Nanobody design against an archaeal cofactor biosynthesis domain

The target is an archaeal protein containing a dinitrogenase iron-molybdenum cofactor biosynthesis domain.

Target sequence: MTNKVGIPVNGSNVSGPGEGTEIHIFEVENTKYKLVESYENPAIKATSTRGIHMLKSVLSKNVNAIIVSEIGAPGVNFLKNKIKIYYANNMNENEAMEFYINSKLEEITVATHESPHHDGNTHKL

Starting nanobody: QVQLVESGGGLVQAGGSLRLSCAASGRTFGIAAMGWFRQAPGKEREFVAVVSWAGLITDYAHSVKGRFTISRDNAKNTVYLQMNSLKPEDTAVYYCAVGLYYVSRDYFDYWGQGTQVTVSS

A model of the two together, with the target as the first chain:
């Protein structure tokens, strides 16, 4: 079984979509993973909507999921019904991949920031 | 770009214990796997153990399972091999190895120079 996971990183640390300097694409096969692509995060050169530029780039790589340390409501909404989003709080990317493979990462369905509605758009829509 | 320095080898009687250490330096970002291999005189180098960054992926050669324990200290970029119930057949040069951005028991990117372990009967 093969799937691909995209991770925005700053050095080796998992970041939010607009914050990472590079995007790392990992391929997963059973209990193993391997880095298969690394490229500059297009958000770096964007003047607006930085996180969305990153998310569009990772979707073009046909990933099944992304792992982020934070993501706002626009990003969650953009990815809704496209790919799964996983949360890696204060993790090295290798740690995040280990946790992903072992099903230990929390799936995000609401933004990681507090808001007046707390669950973003899933409660009021 | 990664330098590996093993220590802790030596002469020990059968049934005894040793703890090997291997410190990584240089470019230590991206070290996903740290492992141990050994090579006895006239034999091919063989896998002993591997541990992933968080320890969730750990594997041992059948011949050492239950007697050897691999662990790592990520703050020190150091991997350890605790060897208990040593046998003369464990006599070998032990090599530390690291893999970047993957965990495998067969392929590693950087290797140490080795430390001798001799188990007397």

Numbering is sequential along each chain, without an antibody scheme. The target's site combines a helical face, including Glu93, Asn94, Glu95, Glu98 and Phe99, with strands carrying His24, Phe26 and Lys32 to Leu35. The nanobody's CDR1 and CDR2 meet the helical face, and CDR3 lies along the strands.

Every structure and change in binding described here is a prediction, not a measurement. Each variant is made from the baseline, the best design so far, and compared with it.

1. Ser52→Asp changes a CDR2 serine that lies against the target's Glu98 and hydrogen-bonds to it. The variant is predicted to bind far more weakly, and no reliable complex emerges. Aspartate probably fails because it replaces a hydrogen-bond donor with a negative charge beside another carboxylate.

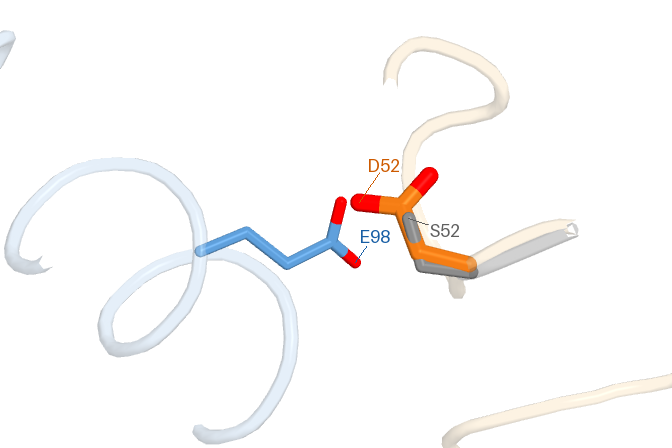
Ser52→Asp laid onto the baseline pose near target Glu98, with the old side chain gray, the new one orange and target residues blue. Each close-up shows one of several predicted models, with close polar atoms joined by dashes; the text follows the consensus of the predictions, so the two can differ.

2. Phe29→Trp enlarges a CDR1 residue that only grazes the target's Ser12. It ranks worse, and its placement on the target is uncertain. The indole may be awkward to accommodate at this edge, although so faint an original contact explains little.

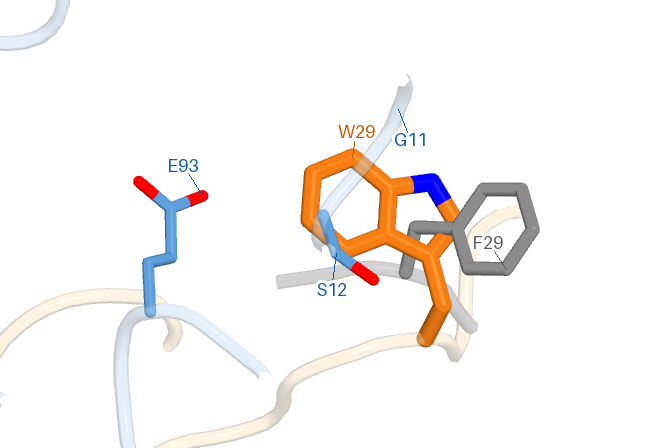
Phe29→Trp with target Gly11, Ser12 and Glu93.

3. Ala33→Ser + Leu56→Tyr + Val103→Asn alters all three CDRs. Ala33 has no lasting target contact, and Val103 brushes the target's Tyr33. Leu56 rests against target Glu98, Phe99, Asn102 and Lys104, with a backbone hydrogen bond to Glu98. The variant scores far above the baseline and replaces it.

The binder's Ser33 still makes no lasting contact, while Tyr56 keeps the leucine's partners. Asn103 hydrogen-bonds to the backbone of target Thr31 and Tyr33, lies against Lys32 and Tyr33, and pairs its own backbone with Tyr33. Packing against Glu98 also shifts from the binder's Ser52 to Ala54. An amide suits exposed backbone groups in a way valine cannot, making Asn103 a plausible source of the gain, but no mutation here is tested alone.

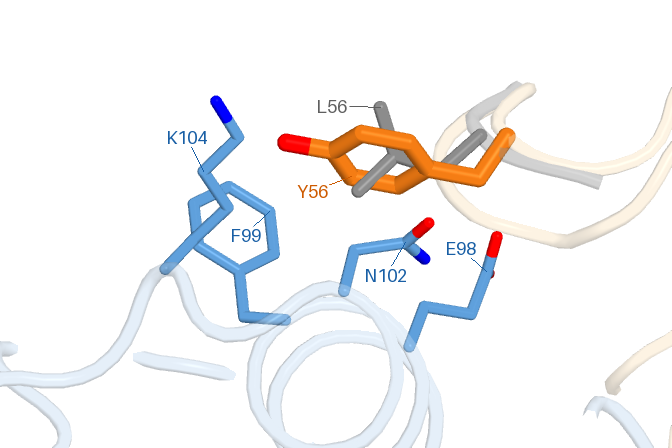
Leu56→Tyr with target Glu98, Phe99, Asn102 and Lys104.

4. Trp53→Thr shrinks a CDR2 residue that covers target Asn92, Asn94 and Glu95 and hydrogen-bonds through its backbone to Glu98. The calculation disfavors it. The nanobody adopts a different pose, in which Thr53 has no persistent partner on the target. Threonine is presumably too short to cover the surface that the ring spans.

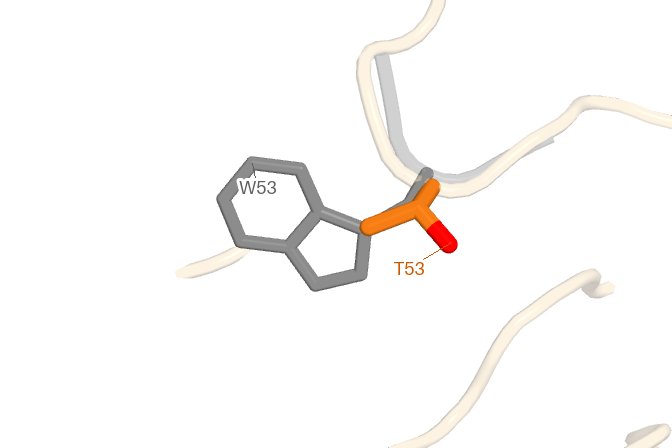
Trp53→Thr with the old binder laid onto the new pose, where no target residue is near enough to draw.

5. Ala32→Val adds bulk in CDR1, where alanine sits against the target's Asn94. This is predicted to impair binding greatly, and the complex cannot be modelled with confidence. The likely reading is a close fit with room for a methyl group but not a branched side chain.

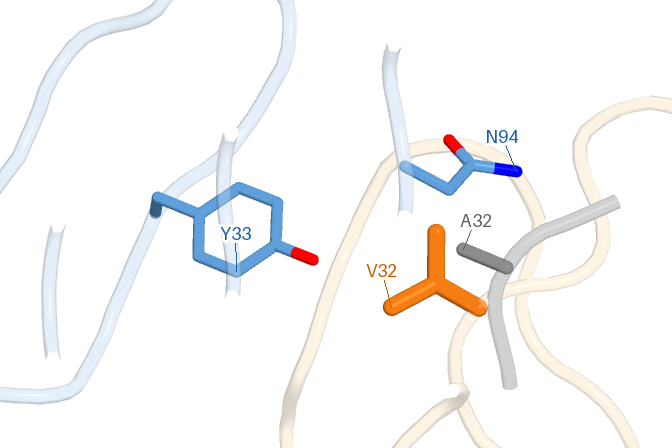
Ala32→Val with target Tyr33 and Asn94.

6. Gly30→Ile + Tyr101→Trp + Tyr102→Trp enlarges three binder residues. Gly30 makes a backbone hydrogen bond to target Asn94. Tyr101 nestles against His24, Phe26, Leu35 and Glu93 and pairs its backbone with Leu35, while Tyr102 lies on Lys34. The variant ranks far worse, with no dependable binding arrangement. Crowding in either loop could be responsible, and the mutations cannot be separated.

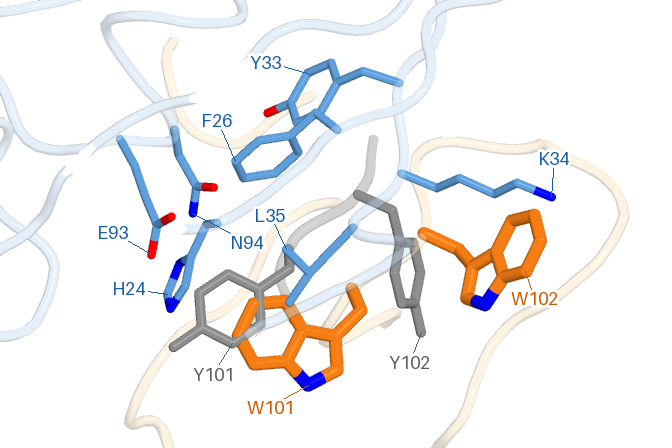
Tyr101→Trp + Tyr102→Trp with target residues including His24, Phe26, Lys34, Leu35 and Glu93.

7. Phe29→Tyr + Trp53→Leu + Tyr56→His replaces three aromatic residues. In this baseline Phe29 touches target Gly11, Trp53 covers Asn92, Asn94 and Glu95, and Tyr56 spans Glu98, Phe99, Asn102 and Lys104. Both CDR2 residues also bond to Glu98 through their backbones. Predicted binding is far weaker, and the pose is unresolved. Smaller side chains at 53 and 56 may cover the helix poorly, though a cost from Tyr29 is also possible.

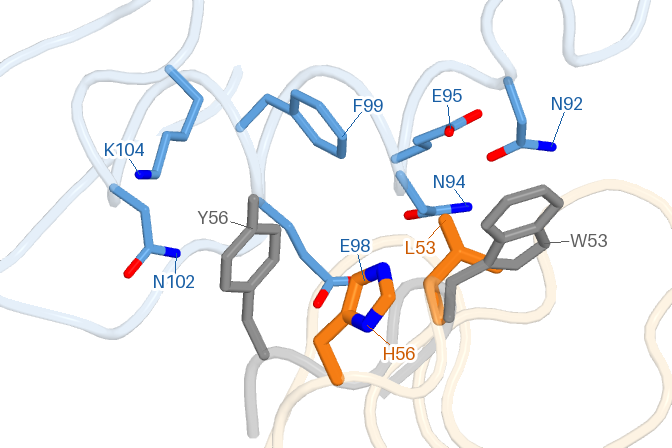
Trp53→Leu + Tyr56→His laid onto the baseline pose, with target residues including Asn92, Glu95, Glu98 and Phe99.

8. Gly30→Leu adds a side chain where the CDR1 backbone hydrogen-bonds to target Asn94. It scores far below the baseline and yields no trustworthy complex. Glycine permits close approaches and backbone angles that other residues resist, and this loop may need either. The result also suggests that Ile30 contributes to the loss in variant 6.

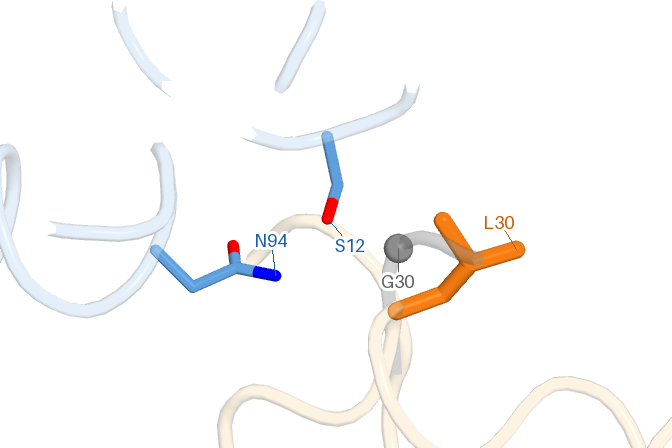
Gly30→Leu with target Ser12 and Asn94.

9. Trp53→Arg puts a positive charge in place of the ring over target Asn92, Asn94 and Glu95, beside the backbone bond to Glu98. The variant is strongly disfavored by the calculation, which finds no convincing pose. Nearby glutamates might seem to invite arginine, but an exposed salt bridge often gains little, and a flexible chain probably cannot replace a broad, rigid ring.

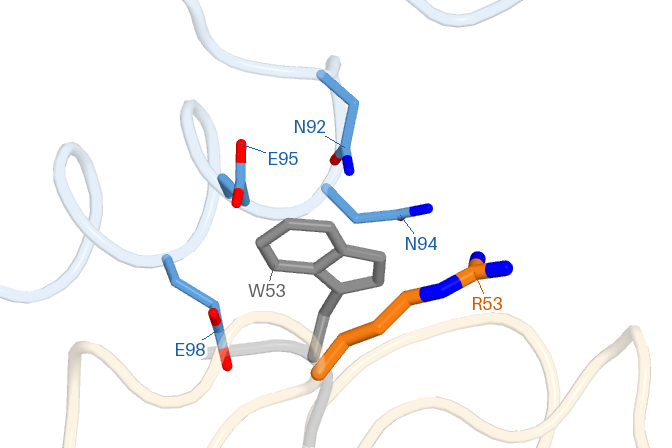
Trp53→Arg with target Asn92, Asn94, Glu95 and Glu98.

10. Trp53→Lys + Tyr101→Glu + Tyr102→Phe changes the ring over target Asn92, Asn94 and Glu95, the ring against His24, Phe26, Leu35 and Glu93, and the ring on Lys34. The variant is predicted to bind far more weakly, and its position is again uncertain. Lysine may share arginine's shortcomings, while Glu101 would bring a negative charge to a partly hydrophobic patch beside Glu93. Their separate costs are unknown.

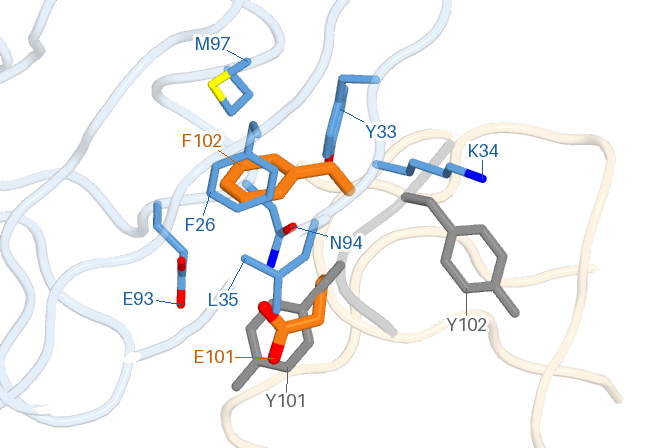
Tyr101→Glu + Tyr102→Phe with target residues including Phe26, Lys34, Leu35 and Glu93.

11. Trp53→Tyr + Tyr101→His + Tyr102→Phe keeps rings at the same three positions, which face, respectively, target Asn92, Asn94 and Glu95, the patch around Phe26 and Leu35, and Lys34. It ranks worse than the baseline. Tyr53 retains the tryptophan's contacts, Phe102 stays on Lys34, and the binder's Phe29 now rests against Ser12. His101 keeps its packing and backbone bond with Leu35 but loses His24, Phe26 and Glu93. The smaller, more polar imidazole seems to underfill this patch.

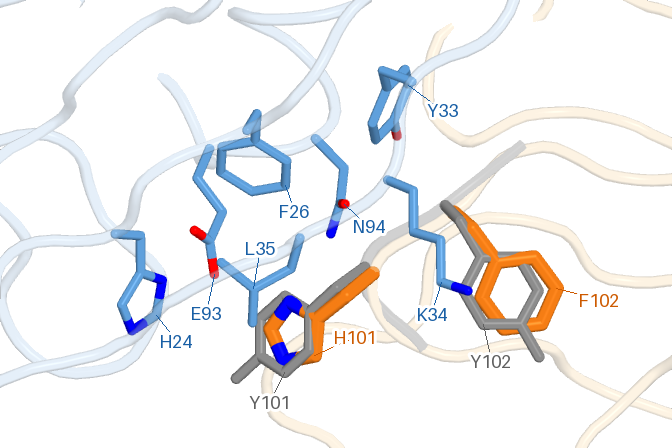
Tyr101→His + Tyr102→Phe with target residues including His24, Phe26, Lys34, Leu35 and Glu93.

12. Trp53→Tyr now comes alone, replacing the indole over target Asn92, Asn94 and Glu95. It is predicted to improve binding and becomes the baseline. Tyr53 keeps those partners and the backbone bond to Glu98, so the contacts do not explain the gain. A smaller ring with a hydroxyl may simply suit this polar surface. The loss in variant 11 therefore traces to its CDR3 mutations, more probably His101, given the contacts that disappear there.

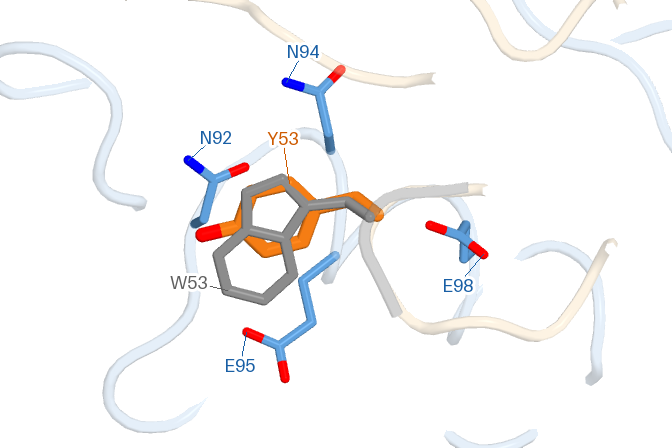
Trp53→Tyr with target Asn92, Asn94, Glu95 and Glu98.

13. Gly30→Glu + Tyr102→Gln + Asn103→Gly replaces the glycine bonded to target Asn94, the ring on Lys34, and the asparagine that lies along Lys32 and Tyr33 and bonds to the backbone of Thr31 and Tyr33. The variant scores far below the baseline, with no credible model of the complex. Each mutation could hurt: position 30 again acquires a side chain, Lys34 loses its aromatic partner, and Gly103 has no amide side chain to offer the strand.

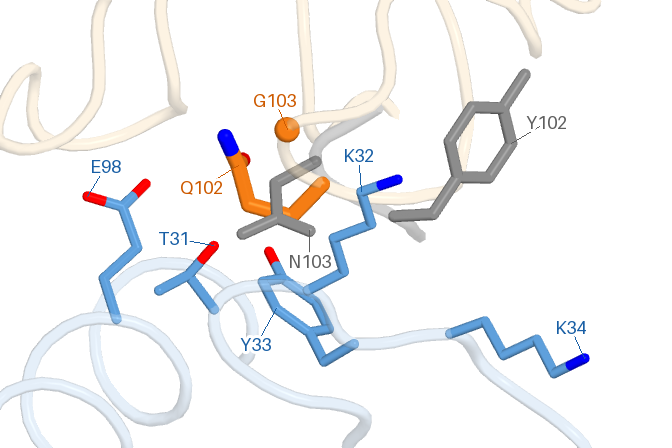
Tyr102→Gln + Asn103→Gly with target residues including Thr31, Lys32, Tyr33 and Lys34.

14. Phe29→Ser + Ile57→Leu concerns the margins of the interface, where Phe29 rests on target Gly11 and Ile57 only skims Thr31 and Glu98. The calculation favors this variant, and both mutations enter the baseline. Ser29 has just a faint contact with Ser12, as does Leu57 with Glu98, so new contacts do not account for the gain. Less bulk at 29 may ease the fit of CDR1, which would agree with variants 2 and 7, but Leu57 could equally contribute.

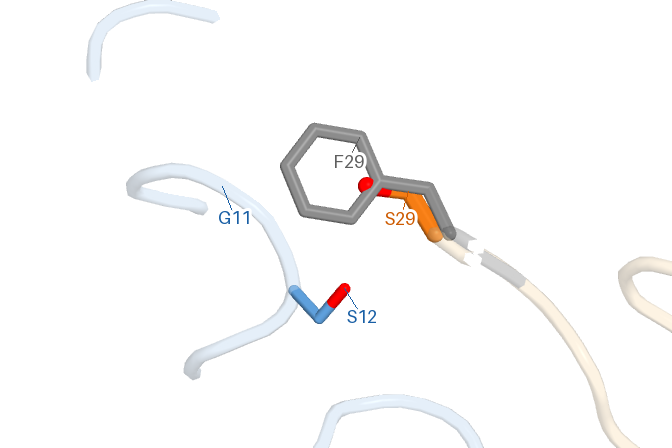
Phe29→Ser with target Gly11 and Ser12.

15. Tyr53→Arg replaces the tyrosine that covers target Asn92, Asn94 and Glu95 and bonds through its backbone to Glu98. It ranks far worse, and no pose is well supported. The agreement with variant 9 strengthens the inference that an aromatic ring matters more here than a complementary charge.

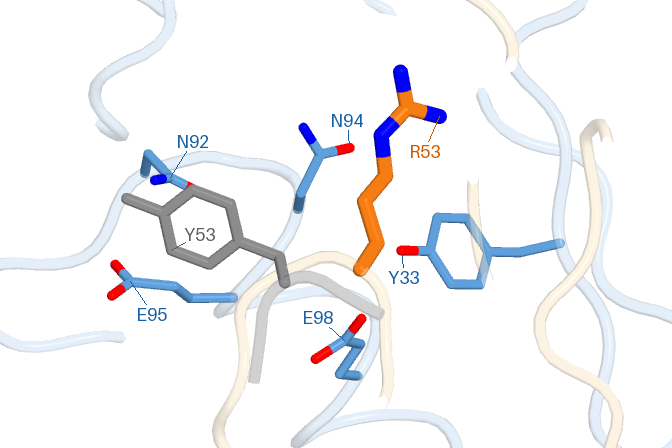
Tyr53→Arg with target Tyr33, Asn92, Asn94, Glu95 and Glu98.

The best design overall is variant 14, carrying Phe29→Ser + Ala33→Ser + Trp53→Tyr + Leu56→Tyr + Ile57→Leu + Val103→Asn. It is predicted to bind far more tightly than the starting nanobody, and its interface is modelled with confidence.

Final nanobody: QVQLVESGGGLVQAGGSLRLSCAASGRTSGIASMGWFRQAPGKEREFVAVVSYAGYLTDYAHSVKGRFTISRDNAKNTVYLQMNSLKPEDTAVYYCAVGLYYNSRDYFDYWGQGTQVTVSS

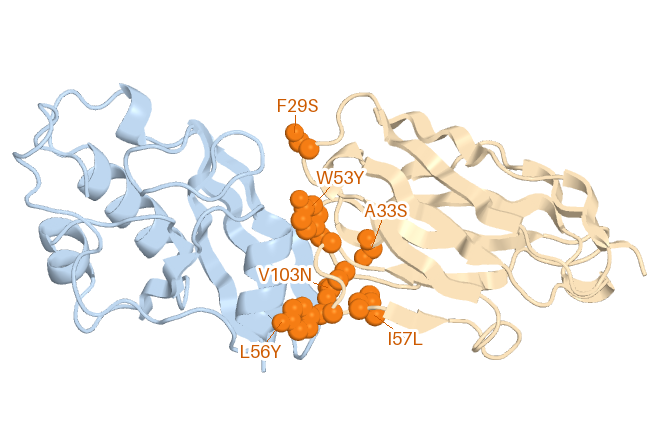
The whole final complex, with the target pale blue, the binder pale orange and side chains that differ from the start as orange spheres.

On the target's helical face, the predictions favor a close approach by small residues, flanked by aromatic rings. Asn94 takes backbone hydrogen bonds from the binder's Gly30 and Ile31 and sits against Ala32, so glycine at 30 and alanine at 32 are best kept. Glu98 is held by Ser52 and the backbones of residues 53, 54 and 56. Position 53 does best with tyrosine, followed by tryptophan. Tyr56 covers target Phe99 and Asn102, though its advantage over leucine is not isolated.

Along the strands, the predictions favor binder Tyr101 against target His24, Phe26, Leu35 and Glu93, a ring at 102 on Lys34, and Asn103 bonded to the backbone of Thr31 and Tyr33. These preferences, like that for a small residue at 29, rest on combined mutations and are less certain. The clearest things to avoid are added bulk at 29, 30 or 32, an acidic side chain at 52, and a short or positively charged one at 53.